# Reading a minibinder interface, substitution by substitution

Our starting design is a 64-residue helical minibinder, and the prediction gives it no settled position on its target. That target is 2-amino-4-hydroxy-6-hydroxymethyldihydropteridine pyrophosphokinase, a folate biosynthesis enzyme, from Elusimicrobiota. The sequence used may cover just one domain of it.

Target sequence: MINKMKHKIFLGLGSNIGDRAENIISALSILQSSGFVNIQKISSFYETSAVGPKQRKFYNVVVQAQTNLTPQNLLTLVKQTEVILGRKPSGKWLPRVIDIDILFYGRSVINSQLSILNSQLPLIVPHKEIEHRLFVLIPLAEIAPNFVHPVLNRKINNILKINSLTLLNQKVRITA

Starting design: MSEESFERFKEWAREFDKKENATSLDLFVSLKKSFGNDWSEQLEFYELYEEYRKNPDIKKRFLQ

Folding the sequences together gives this model.
């Protein structure tokens, strides 16, 4: 019996197709019911503008969770979850309806490759775009403002404060 | 699910069911406000309510 999983992780989830909230909640349900990920906190839903005209806006959330999976097995679970949701409505091959990013795996710094079925997938933790994306920083700061980025050595809240001044073209709104 | 948790779910569901044209987002936000102490319980209630919405016979049985 596992009463407490060892590793604190943060995941970013985004959807801009169909029922965006349902897609994100379904992904969280799959992760939780796997028995390998225990979700502890979820941010509010944020709506963000997609790049380019006539693209539907994203809903984005960040979650804090715990896991005993290795970073490699966590990436595998995340990719499997994305595939399941992309095929769930009809059984036919459909566009991906959910994006799930591993933002942090504890305070680990990882930069490697993982081979899955003749494909090479990068495993980069912390996610390299965290400090450049308000749709990650804002929800992350909501649930974990004092978490210290292990590479930048700054609290998330401070990264948000400093970098929001240079990321003014990114529009992020809380939906509720 | 415990009997206490199910009674809490029913109380919340009767009130939430008054909302017309509620979205999945509305549902999640309401559950987060009402049951913010236990994420696995919130997720369980979300899934139960979605099943209830799909099945009018379940609605009659559990909410009168």
């Amino acid at each position: 019996m596992i009463n407490k999983m060892k590793h604190k992780i943060f995941l970013g989830l985004g959807s801009n197709i169909g029922d965006r909230a349902e897609n994100i909640i379904s992904a969280l349900s799959i992760l939780q019911s796997s028995g390998f990920v225990n979700i502890q906190k979820i941010s509010s839903f944020y709506e963000t503008s997609a790049v380019g005209p006539k693209q539907r806006k994203f809903y984005n959330v960040v979650v804090q969770a715990q896991t005993n999976l290795t970073p490699q097995n966590l990436l595998t679970l995340v990719k499997q979850t994305e595939v399941i949701l992309g095929r769930k409505p009809s059984g036919k091959w459909l566009p991906r309806v959910i994006d799930i990013d591993i933002l942090f795996y504890g305070r680990s710094v990882i930069n490697s490759q993982l081979s899955i079925l003749n494909s090479q997938l990068p495993l980069i933790v912390p996610h390299k775009e965290i400090e450049h994306r308000l749709f990650v920083l804002i929800p992350l700061a909501e649930i974990a403002p004092n978490f210290v980025h292990p590479v930048l050595n700054r609290k998330i809240n401070n990264i948000l404060k400093i970098n929001s001044l240079t990321l003014l073209n990114q529009k992020v709104r809380i939906t509720a | 699910m415990s009997e206490e948790s199910f009674e809490r779910f029913k109380e919340w569901a009767r009130e939430f069911d008054k909302k017309e044209n509620a979205t999945s987002l509305d549902l999640f936000v309401s559950l987060k406000k009402s049951f913010g102490n236990d994420w696995s319980e919130q997720l369980e209630f979300y899934e139960l309510y979605e099943e209830y919405r799909k099945n009018p016979d379940i609605k009659k049985r559990f909410l009168q």

All structures and binding effects here are computed, and would need experiments to confirm them. Each trial makes substitutions in the best binder so far, called the current lead, and is compared with it.

## Trial 1

What happens with K to R at position 32, in helix 2, and L to V at position 43, in helix 3?

Result: Predicted binding is reduced. The first substitution keeps a positive charge, while the second shortens a hydrophobic side chain. Neither design docks convincingly, so there are no reliable contacts to explain the difference. The starting design remains the current lead.

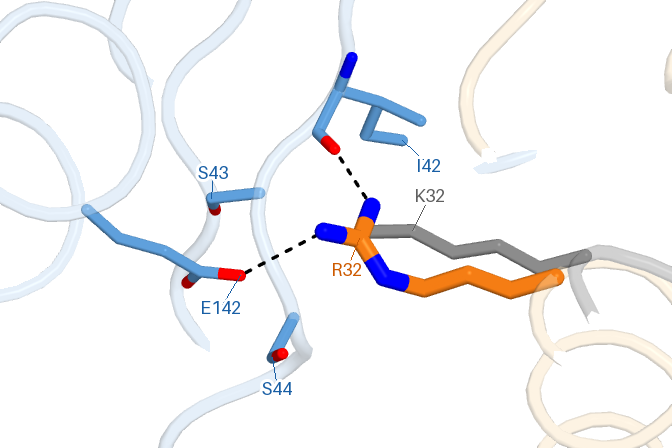
K to R at position 32 near target I42, S43, S44 and E142, with the old side chain in gray, the new one in orange and target residues in blue. Each close-up shows one of several predicted models, with close polar atoms joined by dashes; the description keeps to bonds found in a majority of the models.

## Trial 2

How does the binder respond to L to Y at positions 25 and 43, together with E to Y at position 47?

Result: It comes out behind in the prediction. Tyrosines add aromatic bulk to helices 2 and 3, but the binder's placement stays uncertain, so the loss cannot be traced to a contact. None is kept.

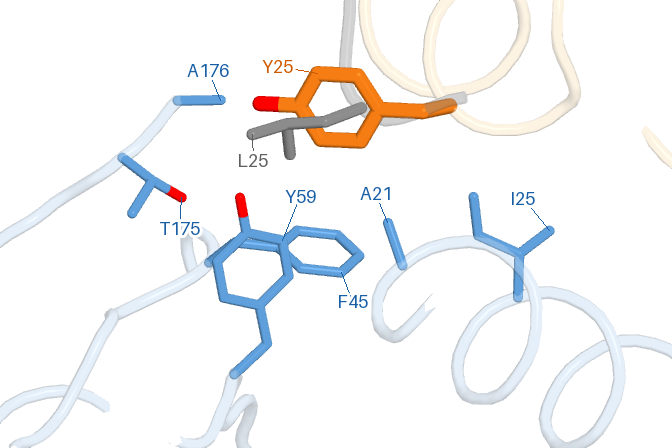
L to Y at position 25, with target A21, I25, F45, Y59, T175 and A176.

## Trial 3

What does E to M at position 50, in helix 3, do on its own?

Result: Predicted binding is improved, and this becomes the current lead. The binder now takes up a defined position, with M50 just grazing the target's E22. So light a touch seems too little to explain the gain. A plausible reason is that neutral methionine removes a negative charge that would repel E22.

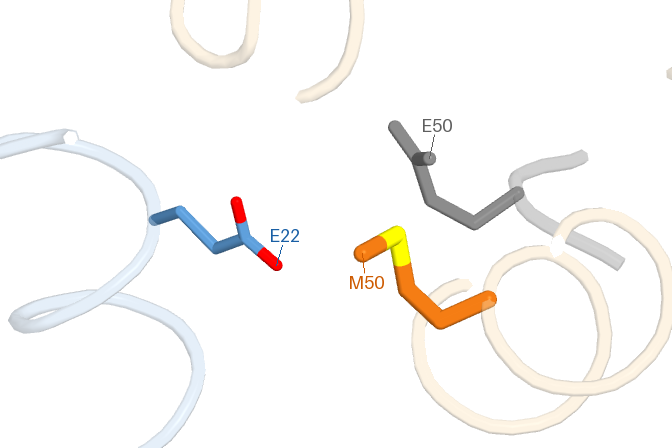
E to M at position 50, beside target E22.

## Trial 4

What comes of pairing S to A at position 40 with Y to F at position 46, both in helix 3?

Result: The new design is predicted to bind more tightly. Each substitution removes a hydroxyl group. Where S40 only brushes the target's Q32, A40 rests against it, and F46 keeps the tyrosine's contact with target I25 while adding E22. The binder's E47 also gains a hydrogen bond to target S26.

Less polar side chains may let this helix settle closer, though the credit cannot be divided between them. Both are carried forward.

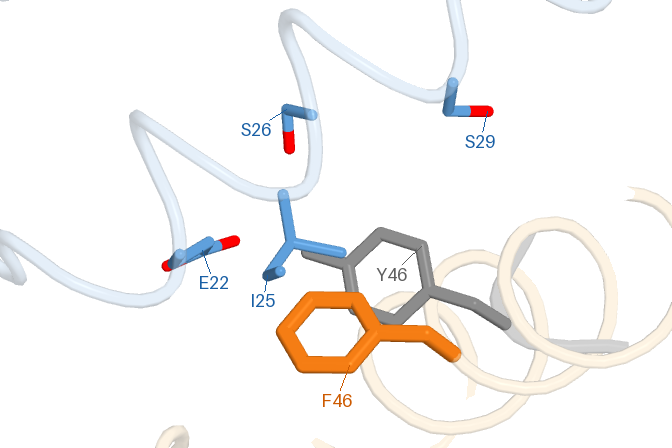
Y to F at position 46, with target E22, I25, S26 and S29.

## Trial 5

What is the effect of F to S at position 28, in helix 2, along with A to L at position 40?

Result: Predicted binding is sharply reduced, and the current lead stands. The binder's F28 lies against a hydrophobic patch formed by target I25, I42 and F45, of which the small, polar serine reaches only F45. L40 still meets target Q32, but the binder's W39 loses target I39.

New contacts do not compensate: binder V29 meets target A176, and binder K32 forms a hydrogen bond to target S44 and a salt bridge with E142. Losing the ring is a likely cause, although the bulkier L40 may contribute.

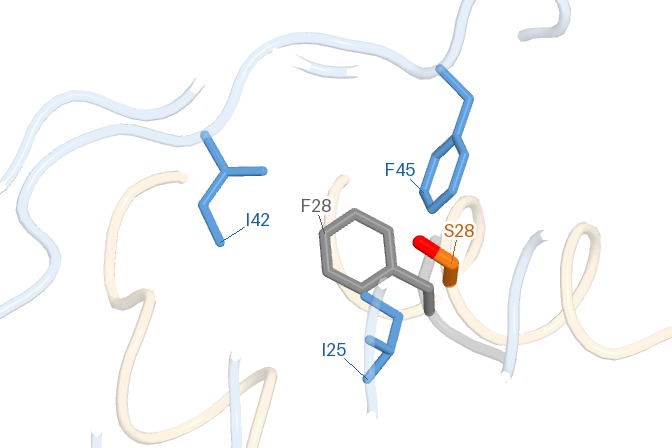
F to S at position 28, with target I25, I42 and F45.

## Trial 6

How do L to M at position 25 and K to Q at position 54 play out?

Result: The pair is computed to be unfavorable and is set aside. In helix 2, methionine keeps the leucine's contacts with target A21, F45 and Y59, trading T175 for A176. In helix 3, neutral glutamine gives up the lysine's salt bridge to target E22 and finds no lasting partner. That lost charge pair is the more obvious suspect, but neither substitution is tested alone.

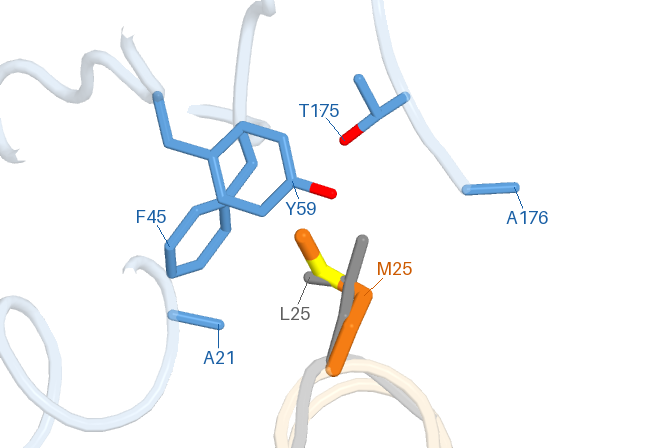
L to M at position 25, with target A21, F45, Y59, T175 and A176.

## Trial 7

What follows from M to P at position 1, S to A at position 30 and K to R at position 54?

Result: This design comes out ahead in the prediction and takes over as the current lead. Position 1, at the chain's tip, and position 30, in helix 2, make no lasting target contact before or after. R54 preserves the salt bridge to target E22.

Arginine's broad charged group may pair better with the glutamate, and alanine generally favors a helix more than serine does. The contacts alone do not reveal which matters.

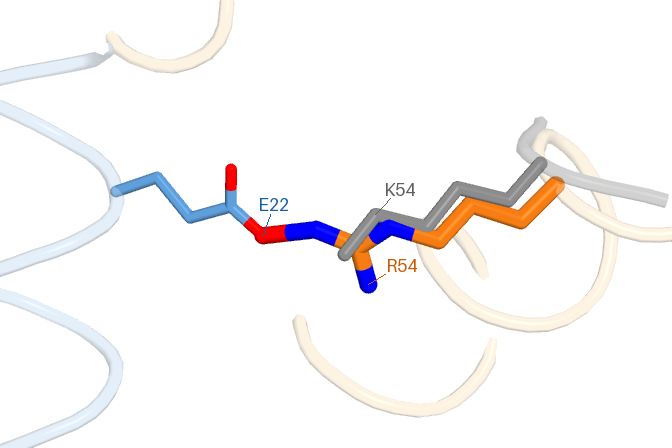
K to R at position 54, beside target E22.

## Trial 8

Does anything shift with R to S at position 8 and N to G at position 37?

Result: Predicted binding is essentially unchanged. Position 8 lies in helix 1 and position 37 in the loop before helix 3. Neither engages the target in either design, which fits the flat outcome. The current lead keeps R8 and N37.

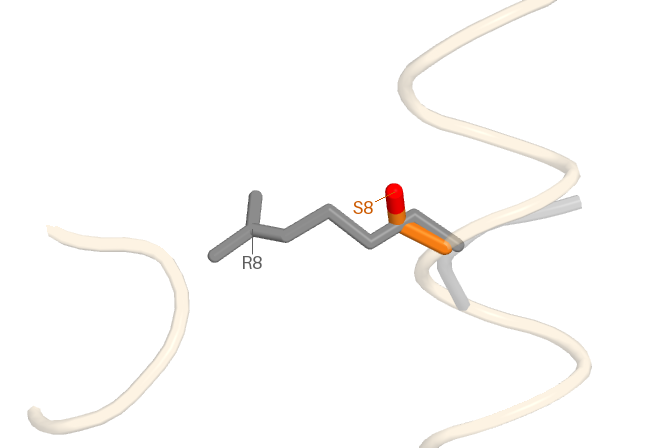
R to S at position 8, with no target residue close enough to be drawn.

## Trial 9

What about S to A at position 24, in helix 2?

Result: The variant is predicted to bind more weakly. The binder's S24 forms a hydrogen bond with D19, in a target loop, and also lies against target E22. Alanine keeps the E22 contact but has no hydroxyl to offer D19. Because this is the only substitution, it is good evidence that the hydroxyl is useful, and S24 stays.

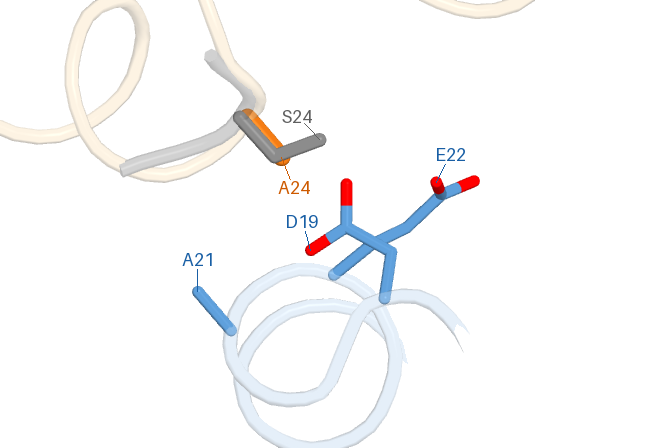
S to A at position 24, with target D19, A21 and E22.

## Trial 10

Does D to E at position 57, in helix 4, make a difference?

Result: Predicted binding stays about level. The side chain grows by one carbon and keeps its negative charge, and neither version has a steady partner on the target. D57 is retained.

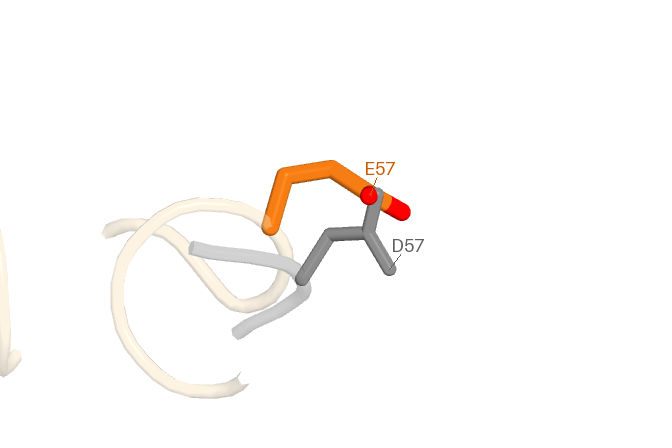
D to E at position 57, with no target residue near enough to show.

## Trial 11

How does the design fare with F to V at position 28 and L to V at position 43?

Result: It falls far behind in the prediction. V28 still touches target I25 and F45, but with a much smaller side chain. The binder's L43 sits against L28, S29 and Q32 on a target helix, whereas V43 leaves these for I25.

Binder V29 picks up target A176, but A40, E47 and M50 lose their packing against target Q32, S29 and E22, respectively. The short, branched valines appear to unseat much of helix 3. Neither is kept.

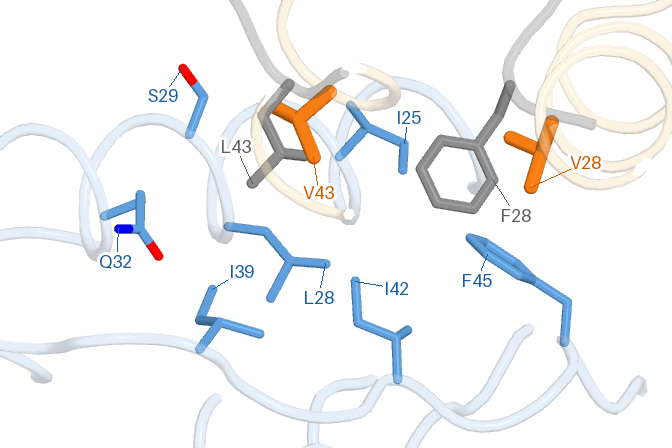
L to V at position 43 and F to V at position 28, with target I25, L28, S29, Q32, I39, I42 and F45.

## Trial 12

What do E to P at position 20, N to G at position 21 and K to E at position 33 do together?

Result: The prediction shows no real change in binding. Proline and glycine alter the flexibility of the loop before helix 2, and E33 reverses a charge within that helix. These are substantial chemical changes, but none of the positions holds a target contact before or after. The current lead stays as it is.

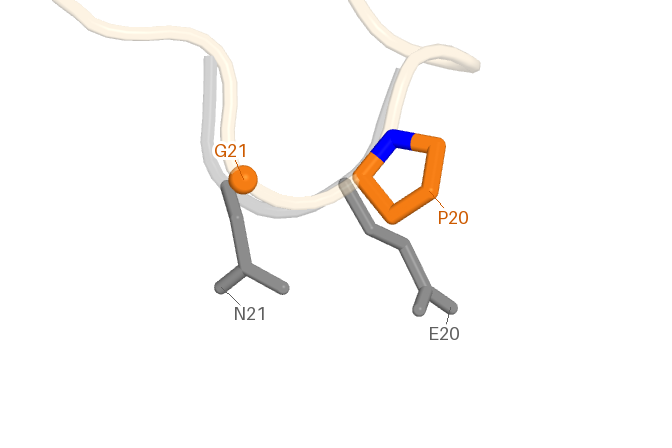
E to P at position 20 and N to G at position 21, with no target residue close enough to appear.

## Trial 13

What is the outcome of E to A at position 11, in helix 1?

Result: The substitution is computed to be about neutral and is not adopted. It removes a negative charge, as the substitution at position 50 does, but here neither residue engages the target. The value of removing a charge seems to depend on what it faces.

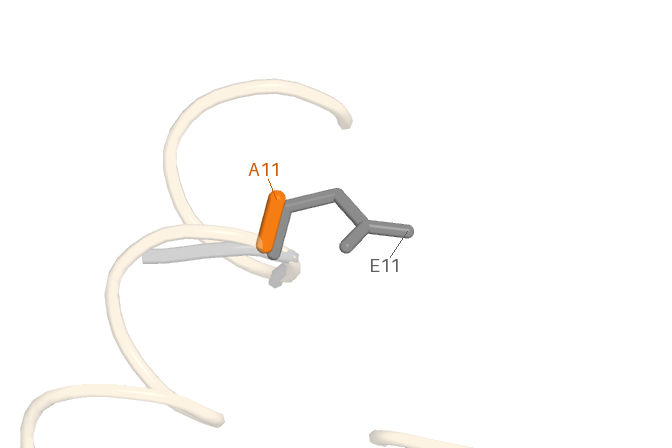
E to A at position 11, with no target residue within drawing range.

## Trial 14

Where do L to I at position 43 and M to A at position 50 leave the design?

Result: Predicted binding is reduced, so L43 and M50 remain. Isoleucine matches leucine in size but branches closer to the backbone. It keeps target L28 and S29 while exchanging Q32 for I42. A50 only skims target E22, which M50 rests against in the current lead.

Elsewhere, binder W39 trades target I39 for K41, S24 loses its packing on target E22, and V29 gains target A176. Either substitution could be behind this apparently poorer fit.

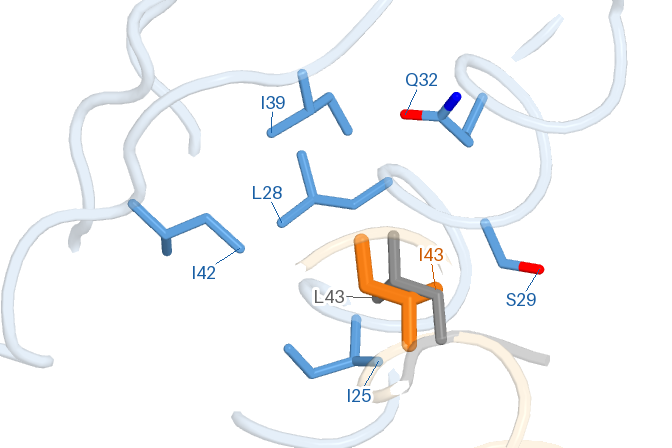
L to I at position 43, with target I25, L28, S29, Q32, I39 and I42.

## Trial 15

What happens in helix 3 with W to R at position 39, L to M at position 43 and R to V at position 54?

Result: The design is predicted to bind much more weakly and is dropped. It no longer has a well-defined place on the target.

In the current lead, W39 lies against I39, Q40 and I42 of a target strand and forms a hydrogen bond to the Q40 backbone. Arginine is a poor substitute for that broad ring, and valine cannot make R54's salt bridge to target E22. With L43's packing also altered, no single substitution can be blamed.

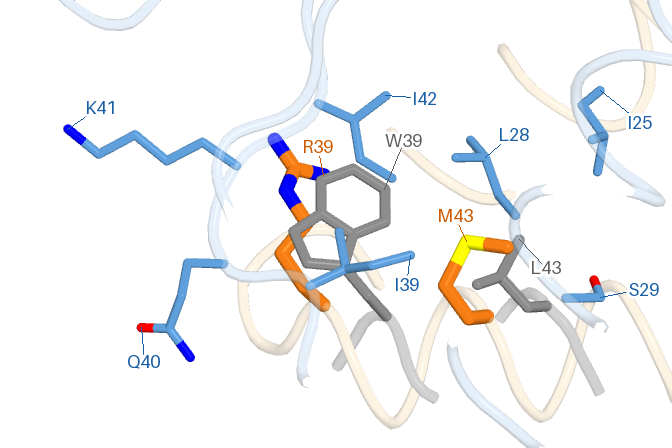
L to M at position 43 and W to R at position 39, with target I25, L28, S29, I39, Q40, K41 and I42.

## Trial 16

How does the binder handle D to S at position 38, A to S at position 40 and R to L at position 54?

Result: The combination is computed to be unfavorable, and none of it is kept. Loop position 38 has no steady target contact either way, and S40 still meets target Q32. Leucine, however, loses the salt bridge to target E22. This echoes trial 6 and supports a positive charge at position 54, though the restored hydroxyl at position 40 may also carry a cost.

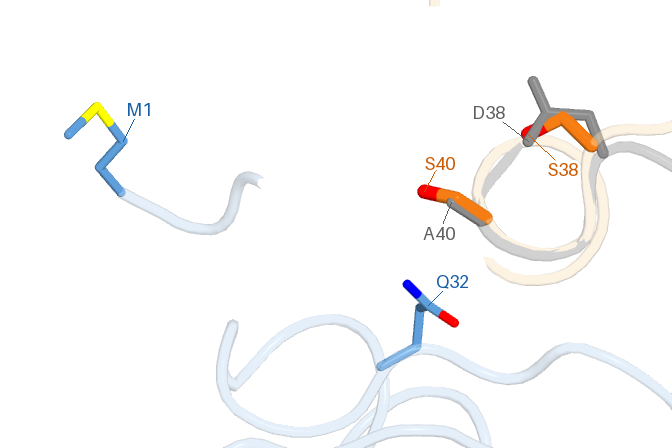
A to S at position 40 and D to S at position 38, with target M1 and Q32.

## Trial 17

What results from L to V at position 27, in helix 2, and Q to V at position 42, in helix 3?

Result: Predicted binding is improved, making this the current lead. Neither position has a lasting target contact before or after, and the binder's M50 even loses its packing against target E22. The contacts do not explain the gain. The valines might adjust how the binder's own helices fit together, but that is a guess.

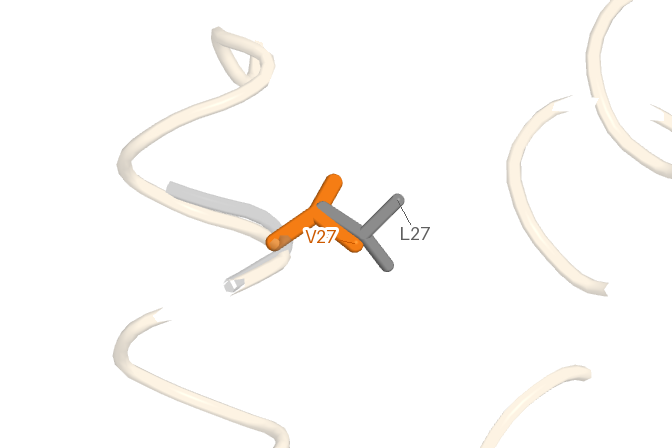
L to V at position 27, with no target residue close enough to be drawn.

## Trial 18

What is the effect of F to M at position 28 together with F to G at position 46?

Result: The design comes out far behind in the prediction, and both phenylalanines stay. M28 keeps target I25 but loses F45. Glycine has no side chain to replace F46's contacts with target E22 and I25, and it tends to destabilize helices. The binder's W39 also loses target I39.

Binder L25 gains target T175, M50 returns to target E22, and E47 forms a hydrogen bond to the target's S26 backbone. These evidently do not make up for removing both rings around target I25.

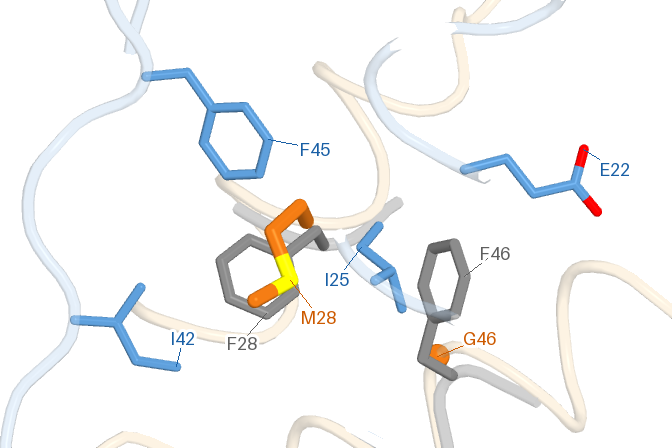
F to M at position 28 and F to G at position 46, with target E22, I25, I42 and F45.

## The final design

The best design overall comes from trial 17. It differs from the start by P1, V27, A30, A40, V42, F46, M50 and R54. It is predicted to bind far more tightly, and its interface is modelled with confidence.

Final design: PSEESFERFKEWAREFDKKENATSLDVFVALKKSFGNDWAEVLEFFELYMEYRRNPDIKKRFLQ

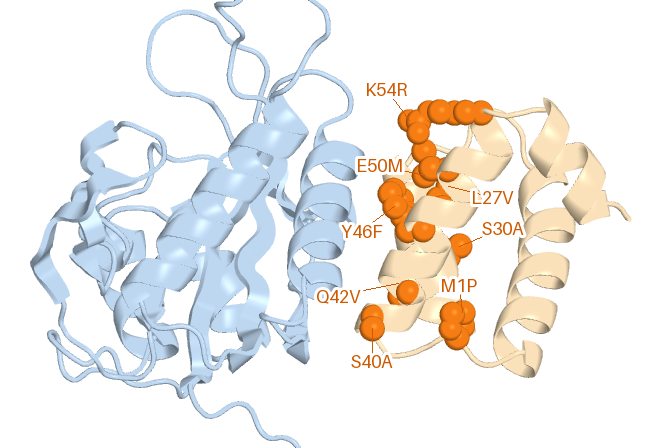
The whole final complex, with the target in pale blue, the binder in pale orange and side chains that differ from the start as orange spheres.

## What this target wants from a binder

The predictions favor a hydrophobic face, built from binder helices 2 and 3, that covers a target helix and the neighboring strands. Binder F28 and F46 both contact target I25, while L25 meets target A21, F45 and A176. W39 supplies a large ring and a backbone hydrogen bond along the target's I39 to I42 stretch. L43 fits against target L28, S29 and Q32, with the small A40 beside Q32.

Around this face, the predictions favor matched polar groups: the binder's S24 hydroxyl for target D19, E47 for target S26, and a positive residue at position 54 for target E22. Position 50, also near E22, does better with neutral methionine than with glutamate.

Avoid shrinking F28, replacing L43 or removing the charge at position 54. Every design that does so is predicted to bind more weakly, although each carries other substitutions too. The evidence from single substitutions is more direct: keep the hydroxyl at position 24, and avoid glutamate at position 50.